User: How does a nanobody grip a site where small nonpolar side chains on a helix lie beside a strand and a scatter of charged residues? It must cover greasy surface while giving partners to any polar groups it takes out of water. The target is a DUF559 domain-containing protein from Sphingomonadaceae.

Target sequence: MPTIRPTNPHARTLRREATDAERALWARVRNRQVDGHKIRFQATLGPYVVDFLCAGKGLAIELDGSQHGEEADRTRTAWLEGQGYRVVRFSNVDVLQNLDGVLEAIRHQLAALPDVHDSPSPNPLPQAGEGF

Starting nanobody: EVQLVESGGGLVQPGRSLTLSCAASGFTFSIDYMTWYRQAPGKQRELVAFIGGGRIYYADSVKGRFTISRDNAKNSIYLQMNSLRPEDTALYYCAALELRGRVYISIYFYWGQGTQVTVSS

This is the structural model for those sequences.
Amino acid sequence: MPTIRPTNPHARTLRREATDAERALWARVRNRQVDGHKIRFQATLGPYVVDFLCAGKGLAIELDGSQHGEEADRTRTAWLEGQGYRVVRFSNVDVLQNLDGVLEAIRHQLAALPDVHDSPSPNPLPQAGEGF
Amino acid sequence: EVQLVESGGGLVQPGRSLTLSCAASGFTFSIDYMTWYRQAPGKQRELVAFIGGGRIYYADSVKGRFTISRDNAKNSIYLQMNSLRPEDTALYYCAALELRGRVYISIYFYWGQGTQVTVSS
Repeated sequence: MPTIRPTNPHARTLRREATDAERALWARVRNRQVDGHKIRFQATLGPYVVDFLCAGKGLAIELDGSQHGEEADRTRTAWLEGQGYRVVRFSNVDVLQNLDGVLEAIRHQLAALPDVHDSPSPNPLPQAGEGF
Repeated sequence: EVQLVESGGGLVQPGRSLTLSCAASGFTFSIDYMTWYRQAPGKQRELVAFIGGGRIYYADSVKGRFTISRDNAKNSIYLQMNSLRPEDTALYYCAALELRGRVYISIYFYWGQGTQVTVSS
């Protein structure tokens, strides 16, 4: 799809900074670079597309500029949390100016979250009293 | 005004033990994670262990040899390092991570100056 060029130079600058932040973070999280976790770019969850998703840990990562409305983000976050996801949002400024800090925050979140095991696997763990 | 003060580093022989301490002060909010990092010359900073989020984490390279503990009353963490190896030689940093906000999470990292651990015969 062709890109629609903005007529407002300020809006074009802010969009370029958002794209730069997404690229910078993706370059560091793709290919299982963060402790072996699979992180997907622009993943669909229900009615939303999240910027980055680690499905195995239930972590949604959002990048945000200073222009976005907090109320819409609050509704989106409430829905995602209601589905069991942990949502963290980083400013584009933090990503561009403190990428190592953002990566360490992501690493801590992933390590602290339990693995998502909502459905049976080929070898499910046995449970006491399961009527074997 | 947030301060992290590491202590306990030194020169030790392989196989020996050290205990590192880190005291945190000046916080007005609860600390989500307290963490030990290390950095050897010419290498990237490596997360060694953390405590927080209801979990304790160890890097694979130190599991079974290092133990992290926390004294909430003193806002302090400790790293007991047993069976030290030359590859454990590094500058060890204490860090504290606060995550503030519900919809927009602001990240606040606080770092100490580091304490040197040298494992050499």

Expert: The structures here are modelled, so every binding effect is a prediction, not a measurement. Numbering is sequential along each chain, and residues are the binder's unless marked as the target's.

Initially, Tyr33, Thr35, Phe50 and Leu97 surround target His108, and Tyr37 hydrogen-bonds to target Glu104. In the CDR3 loop, Ile105 pairs its backbone with that of target Arg89, while Ile107 and Phe109 lie against the helix.

User: Is binding enhanced by Tyr33 to Arg with Tyr104 to Phe?

Expert: No, it is predicted to diminish. Tyr33, in CDR1, originally rests on target His108, and Tyr104, in CDR3, hydrogen-bonds to target Asp73 and the target Gly69 backbone. Phenylalanine lacks tyrosine's hydroxyl, which may matter, but the mutant has no reliable pose and neither edit is isolated.

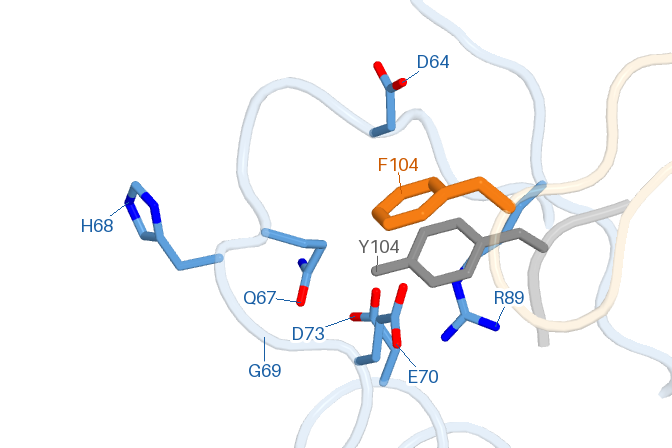
Tyr104 to Phe, with the old side chain gray, the new one orange and target residues, including Gly69 and Asp73, blue. These views use one predicted model apiece and draw its polar contacts as dashes; the text goes by what most predictions agree on, which may be fewer bonds.

User: What do Phe50 to Leu and Ile105 to Leu do to binding?

Expert: They impair predicted binding. The CDR2 ring against target His108 goes, and the residue paired with target Arg89 loses the beta-branching that generally suits strands. Either could hurt, though the mutant's placement is uncertain.

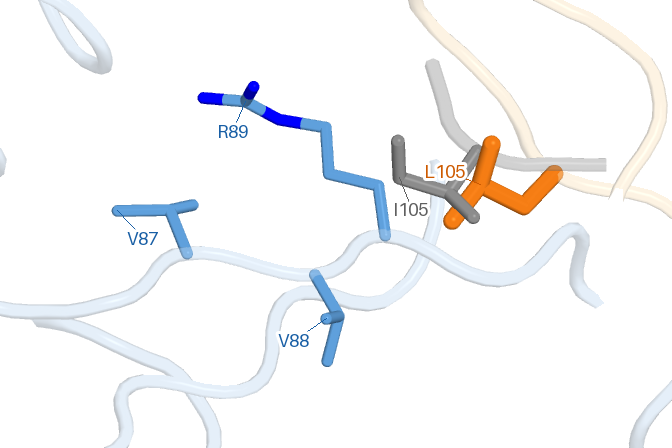
Ile105 to Leu beside target Val88 and Arg89.

User: Would Leu97 to Tyr with Ile105 to Tyr be a step backward?

Expert: Yes, modelled binding worsens. Leu97, in CDR3, sits against target Ala105 and His108, and Ile105 beside the target strand. Rings may be too bulky at either spot, but no dependable structure confirms it.

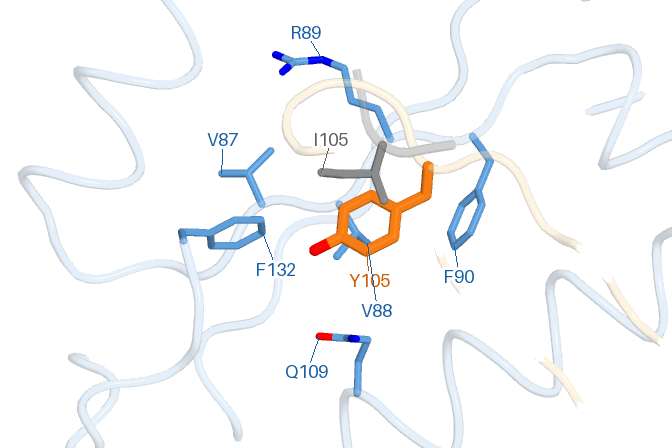
Ile105 to Tyr near target Val88, Arg89 and Phe90.

User: Predict how Arg55 to Tyr affects complex formation.

Expert: It is predicted to be disfavoured. Arg55, in CDR2, hydrogen-bonds to the backbone of target Ala111. A rigid ring may fit that helix end poorly, although its contacts are unresolved.

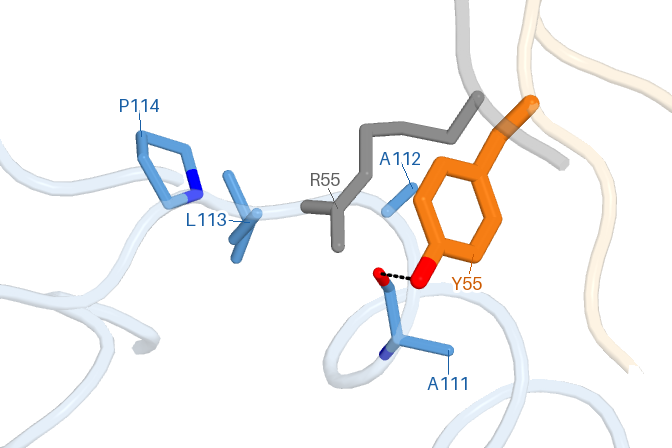
Arg55 to Tyr near target Ala111 and Ala112.

User: Do Val103 to Asp and Tyr104 to Lys enhance binding?

Expert: No, predicted binding is essentially unaltered. Lys104 trades tyrosine's hydrogen bonds and broad packing for a salt bridge to target Asp64. Val103 lies against target Asp73 and Arg74, whereas Asp103 only grazes the surface. The binder shifts, and Arg102 gains a salt bridge to target Glu81, so gains may offset losses. The starting design remains the reference.

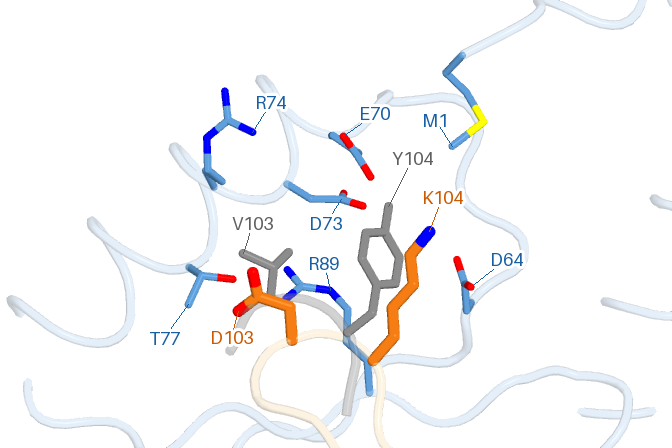
Val103 to Asp and Tyr104 to Lys near target Asp64, Asp73 and Arg74.

User: Explain what Gly53 to Gln with Ile107 to Trp does.

Expert: It is expected to impair binding. Gly53, in CDR2, has no lasting contact, while Ile107 nestles among target Phe90, Val102 and Ala105. Tryptophan plausibly overfills that space, but the mutant cannot be placed reliably, and Gln53 may contribute.

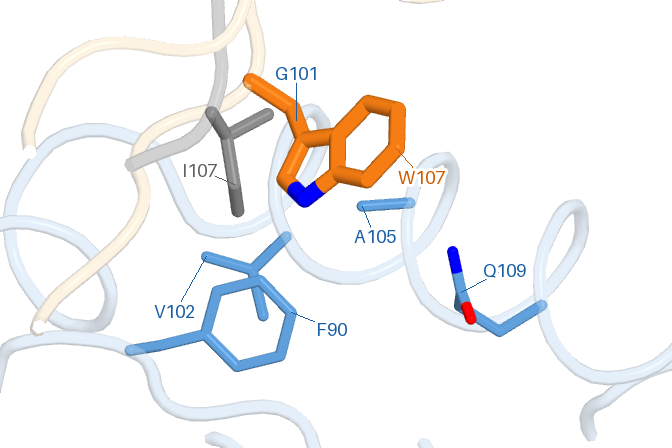
Ile107 to Trp among target Phe90, Val102 and Ala105.

User: Would Val103 to Gln with Ile107 to Val set the binder back?

Expert: No, it is a large predicted step forward, and this mutant becomes the reference. Gln103 hydrogen-bonds to target Asp73, which valine's side chain cannot do. In a shifted pose, Val107 keeps isoleucine's packing partners, adds target Gly101, and hydrogen-bonds through its backbone to target Asp94 and Asn98. The smaller side chain may let the loop settle closer.

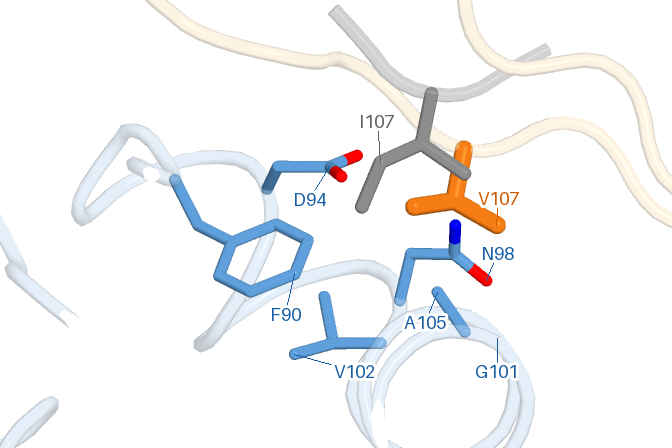
Ile107 to Val with target Phe90, Asp94, Asn98 and Gly101.

User: What is the outlook for the complex with Val107 to Asn?

Expert: Its formation is predicted to be strongly disfavoured, and no convincing arrangement emerges. Valine's nonpolar surroundings, including target Phe90 and Val102, probably offer an amide little in return for shedding water.

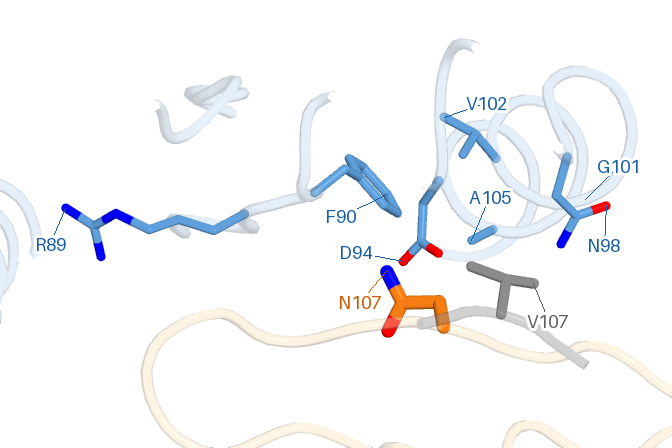
Val107 to Asn near target Phe90 and Val102.

User: Is binding enhanced by Leu99 to Met with Ile105 to Val?

Expert: Yes, it is predicted to be enhanced, and both edits carry forward. Met99, like leucine, only brushes target Ala105 and Gln109. Val105 keeps the backbone bond to target Arg89 and contact with target Phe90 but leaves target Val88, while Tyr104 reaches target Ser91. These small changes do not clearly explain the gain.

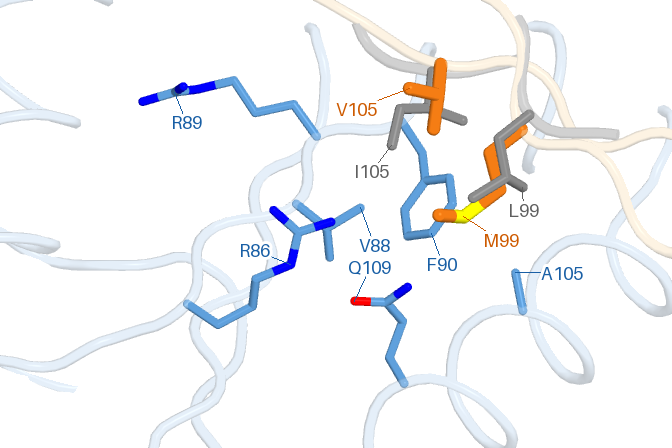
Leu99 to Met and Ile105 to Val with target Arg89, Phe90 and Gln109.

User: What does Arg55 to Ser do to binding?

Expert: It enhances computed binding and joins the reference. Arginine by now touches target Ala112 and hydrogen-bonds to its backbone, and serine does the same, so the contacts leave the gain unexplained. Perhaps a short side chain costs less to hold still.

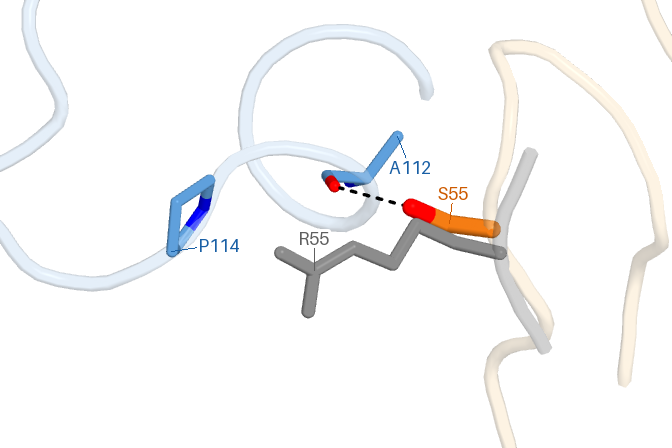
Arg55 to Ser beside target Ala112 and Pro114.

User: Would Leu97 to Gln be a step backward?

Expert: Yes, predicted binding worsens sharply. Glutamine hydrogen-bonds to target His108 but gives up leucine's packing there and on target Ala105. Tyr33 also loses its bond to target Gln109, and Ser55 its hold on target Ala112. Nonpolar contact seems worth more here than the new bond.

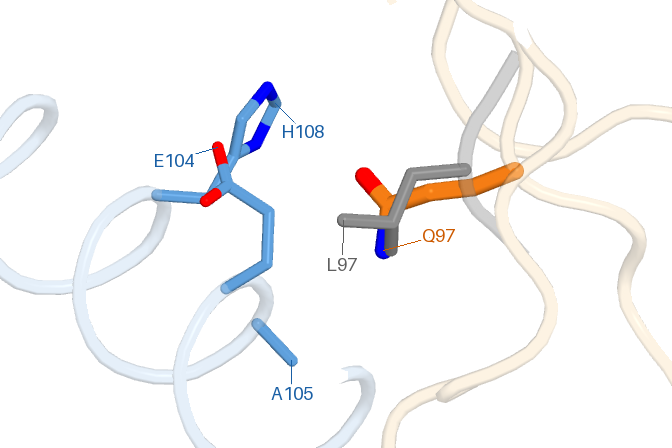
Leu97 to Gln beside target Ala105 and His108.

User: Predict the effect of Val105 to Ile with Val107 to Ile.

Expert: Complex formation is predicted to be heavily disfavoured. Both side chains keep their packing partners, but the reference's backbone bonds from position 105 to target Ser91 and from position 107 to target Asp94 disappear. The added bulk may prop the loop away.

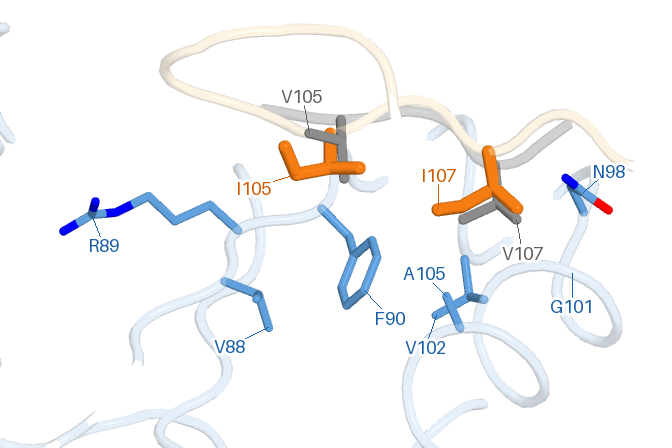
Val105 to Ile and Val107 to Ile near target Arg89, Phe90 and Val102.

User: Does Val107 to Ile alone enhance binding?

Expert: No, modelled binding is greatly diminished. Ile107 retains valine's contacts, yet Tyr104 and Val105 lose target Ser91, and Ser106 loses target Asp94. One extra carbon apparently unsettles the neighbours, which suggests that valine contributes to the earlier gain alongside Gln103.

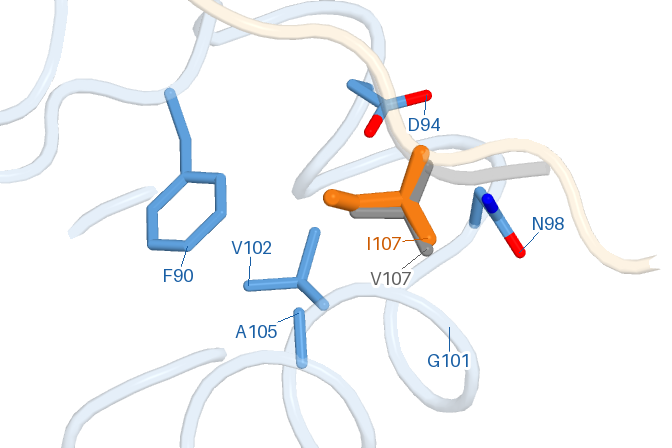
Val107 to Ile among target Phe90, Asp94 and Val102.

User: Explain the effect of Tyr33 to Ser with Gly52 to Arg.

Expert: Predicted binding is severely impaired, with no trustworthy pose. Serine removes the ring that covers target His108 and probably cannot reach target Gln109. Arginine adds bulk and charge in CDR2, where glycine makes no steady contact. Either edit could be responsible.

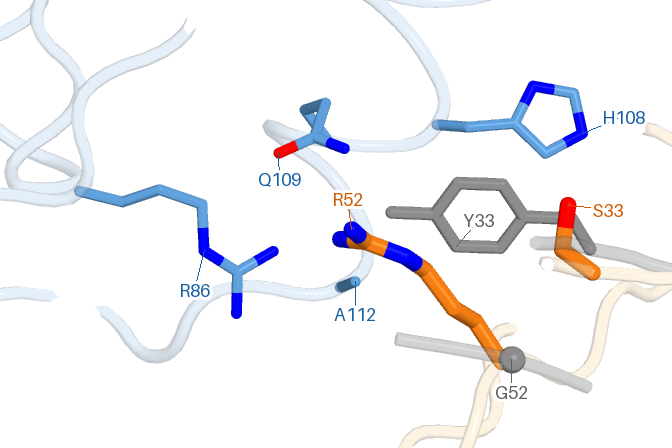
Tyr33 to Ser and Gly52 to Arg, laid onto the reference pose, near target His108 and Gln109.

User: Would Val105 to Tyr with Phe109 to Ser lose ground?

Expert: Yes, binding is expected to worsen greatly. Tyr105 adds contact with target Val88 but loses the backbone bond to target Ser91. Ser109 has no stable contact where phenylalanine covers target Gly101 and Glu104. The grip on both strand and helix may suffer.

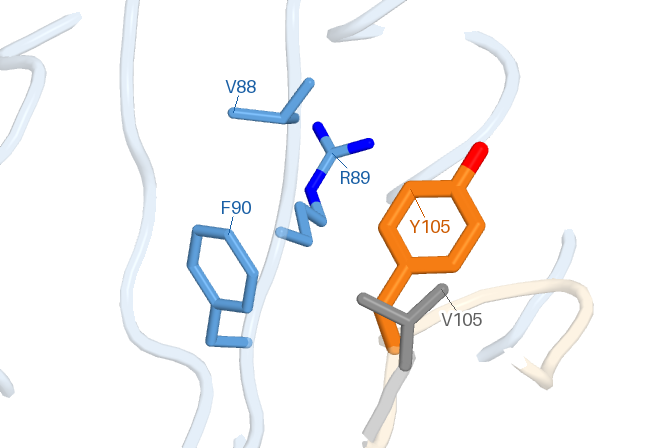
Val105 to Tyr beside target Val88, Arg89 and Phe90.

User: How does complex formation fare with Tyr33 to Pro?

Expert: It is predicted to be strongly disfavoured. Proline is unlikely to replace tyrosine's packing on target His108 or its bond to target Gln109, and may distort CDR1. Without a settled pose, those causes cannot be separated.

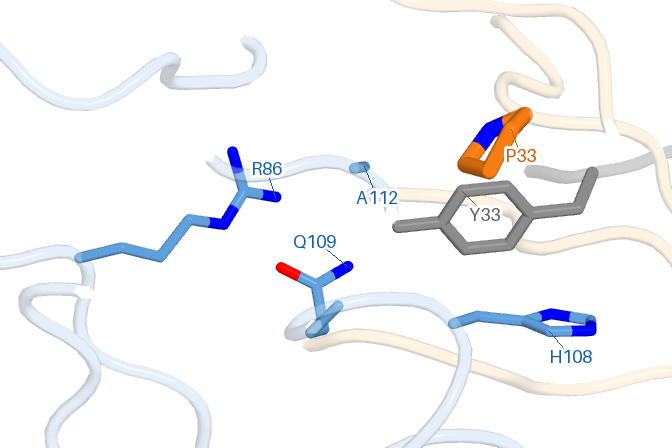
Tyr33 to Pro near target His108 and Gln109.

User: Is binding enhanced by Leu97 to Trp with Tyr104 to Val?

Expert: No, predicted binding falls steeply. Trp97 keeps leucine's partners, target Ala105 and His108. Val104 bonds to the backbone of target Arg89 but loses target Leu63, Asp64 and Ser91, and neither it nor Gln103 hydrogen-bonds to target Asp73. That points toward the missing tyrosine, without clearing tryptophan.

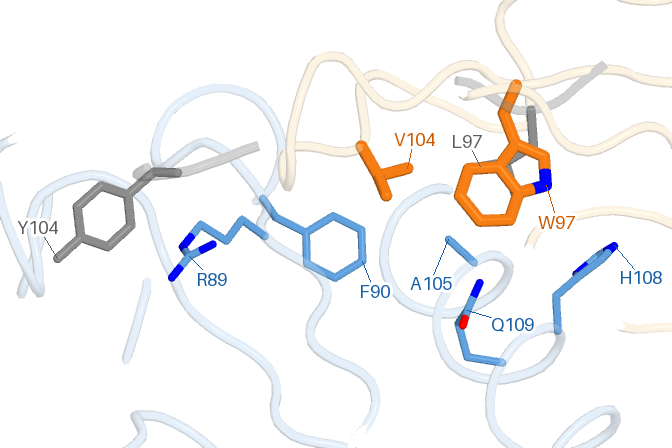
Leu97 to Trp and Tyr104 to Val, with the old binder laid onto the new pose, near target Arg89, Phe90 and His108.

User: Which design is best overall?

Expert: The one carrying Arg55 to Ser, Leu99 to Met, Val103 to Gln, Ile105 to Val and Ile107 to Val. It is predicted to bind far better than the start, with a confidently modelled interface.

Final sequence: EVQLVESGGGLVQPGRSLTLSCAASGFTFSIDYMTWYRQAPGKQRELVAFIGGGSIYYADSVKGRFTISRDNAKNSIYLQMNSLRPEDTALYYCAALEMRGRQYVSVYFYWGQGTQVTVSS

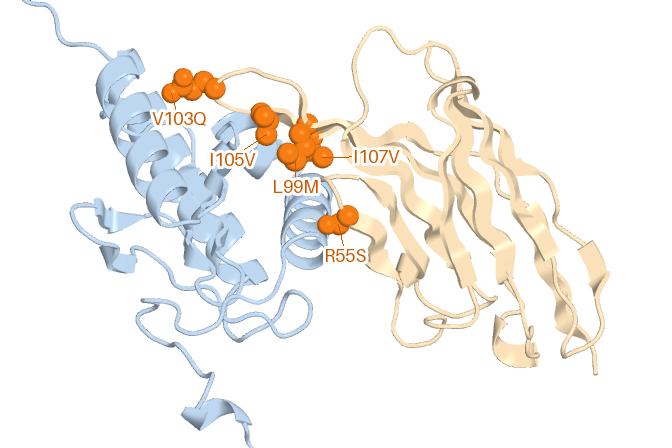
The final complex, with the target pale blue, the binder pale orange and side chains that differ from the start as orange spheres.

User: What does this target want from a binder?

Expert: The predictions favour a close-fitting CDR3 with small, branched, nonpolar side chains at 105 and 107. Both valines touch target Phe90, while their backbones bond to target Arg89, Ser91, Asp94 and Asn98. Beside them, Gln103 and the broad aromatic Tyr104 supply hydrogen bonds to target Asp73.

Along the helix, they favour aromatic Tyr33 and nonpolar Leu97 against target His108, and a small polar residue at 55 by target Ala112. Phe50 and Phe109 look worth keeping, although their evidence, like that for 103 and 104, comes from paired edits.

They argue against polar amides at 97 or 107, tyrosine at 55, proline at 33, and extra bulk at 107, where even isoleucine appears too large.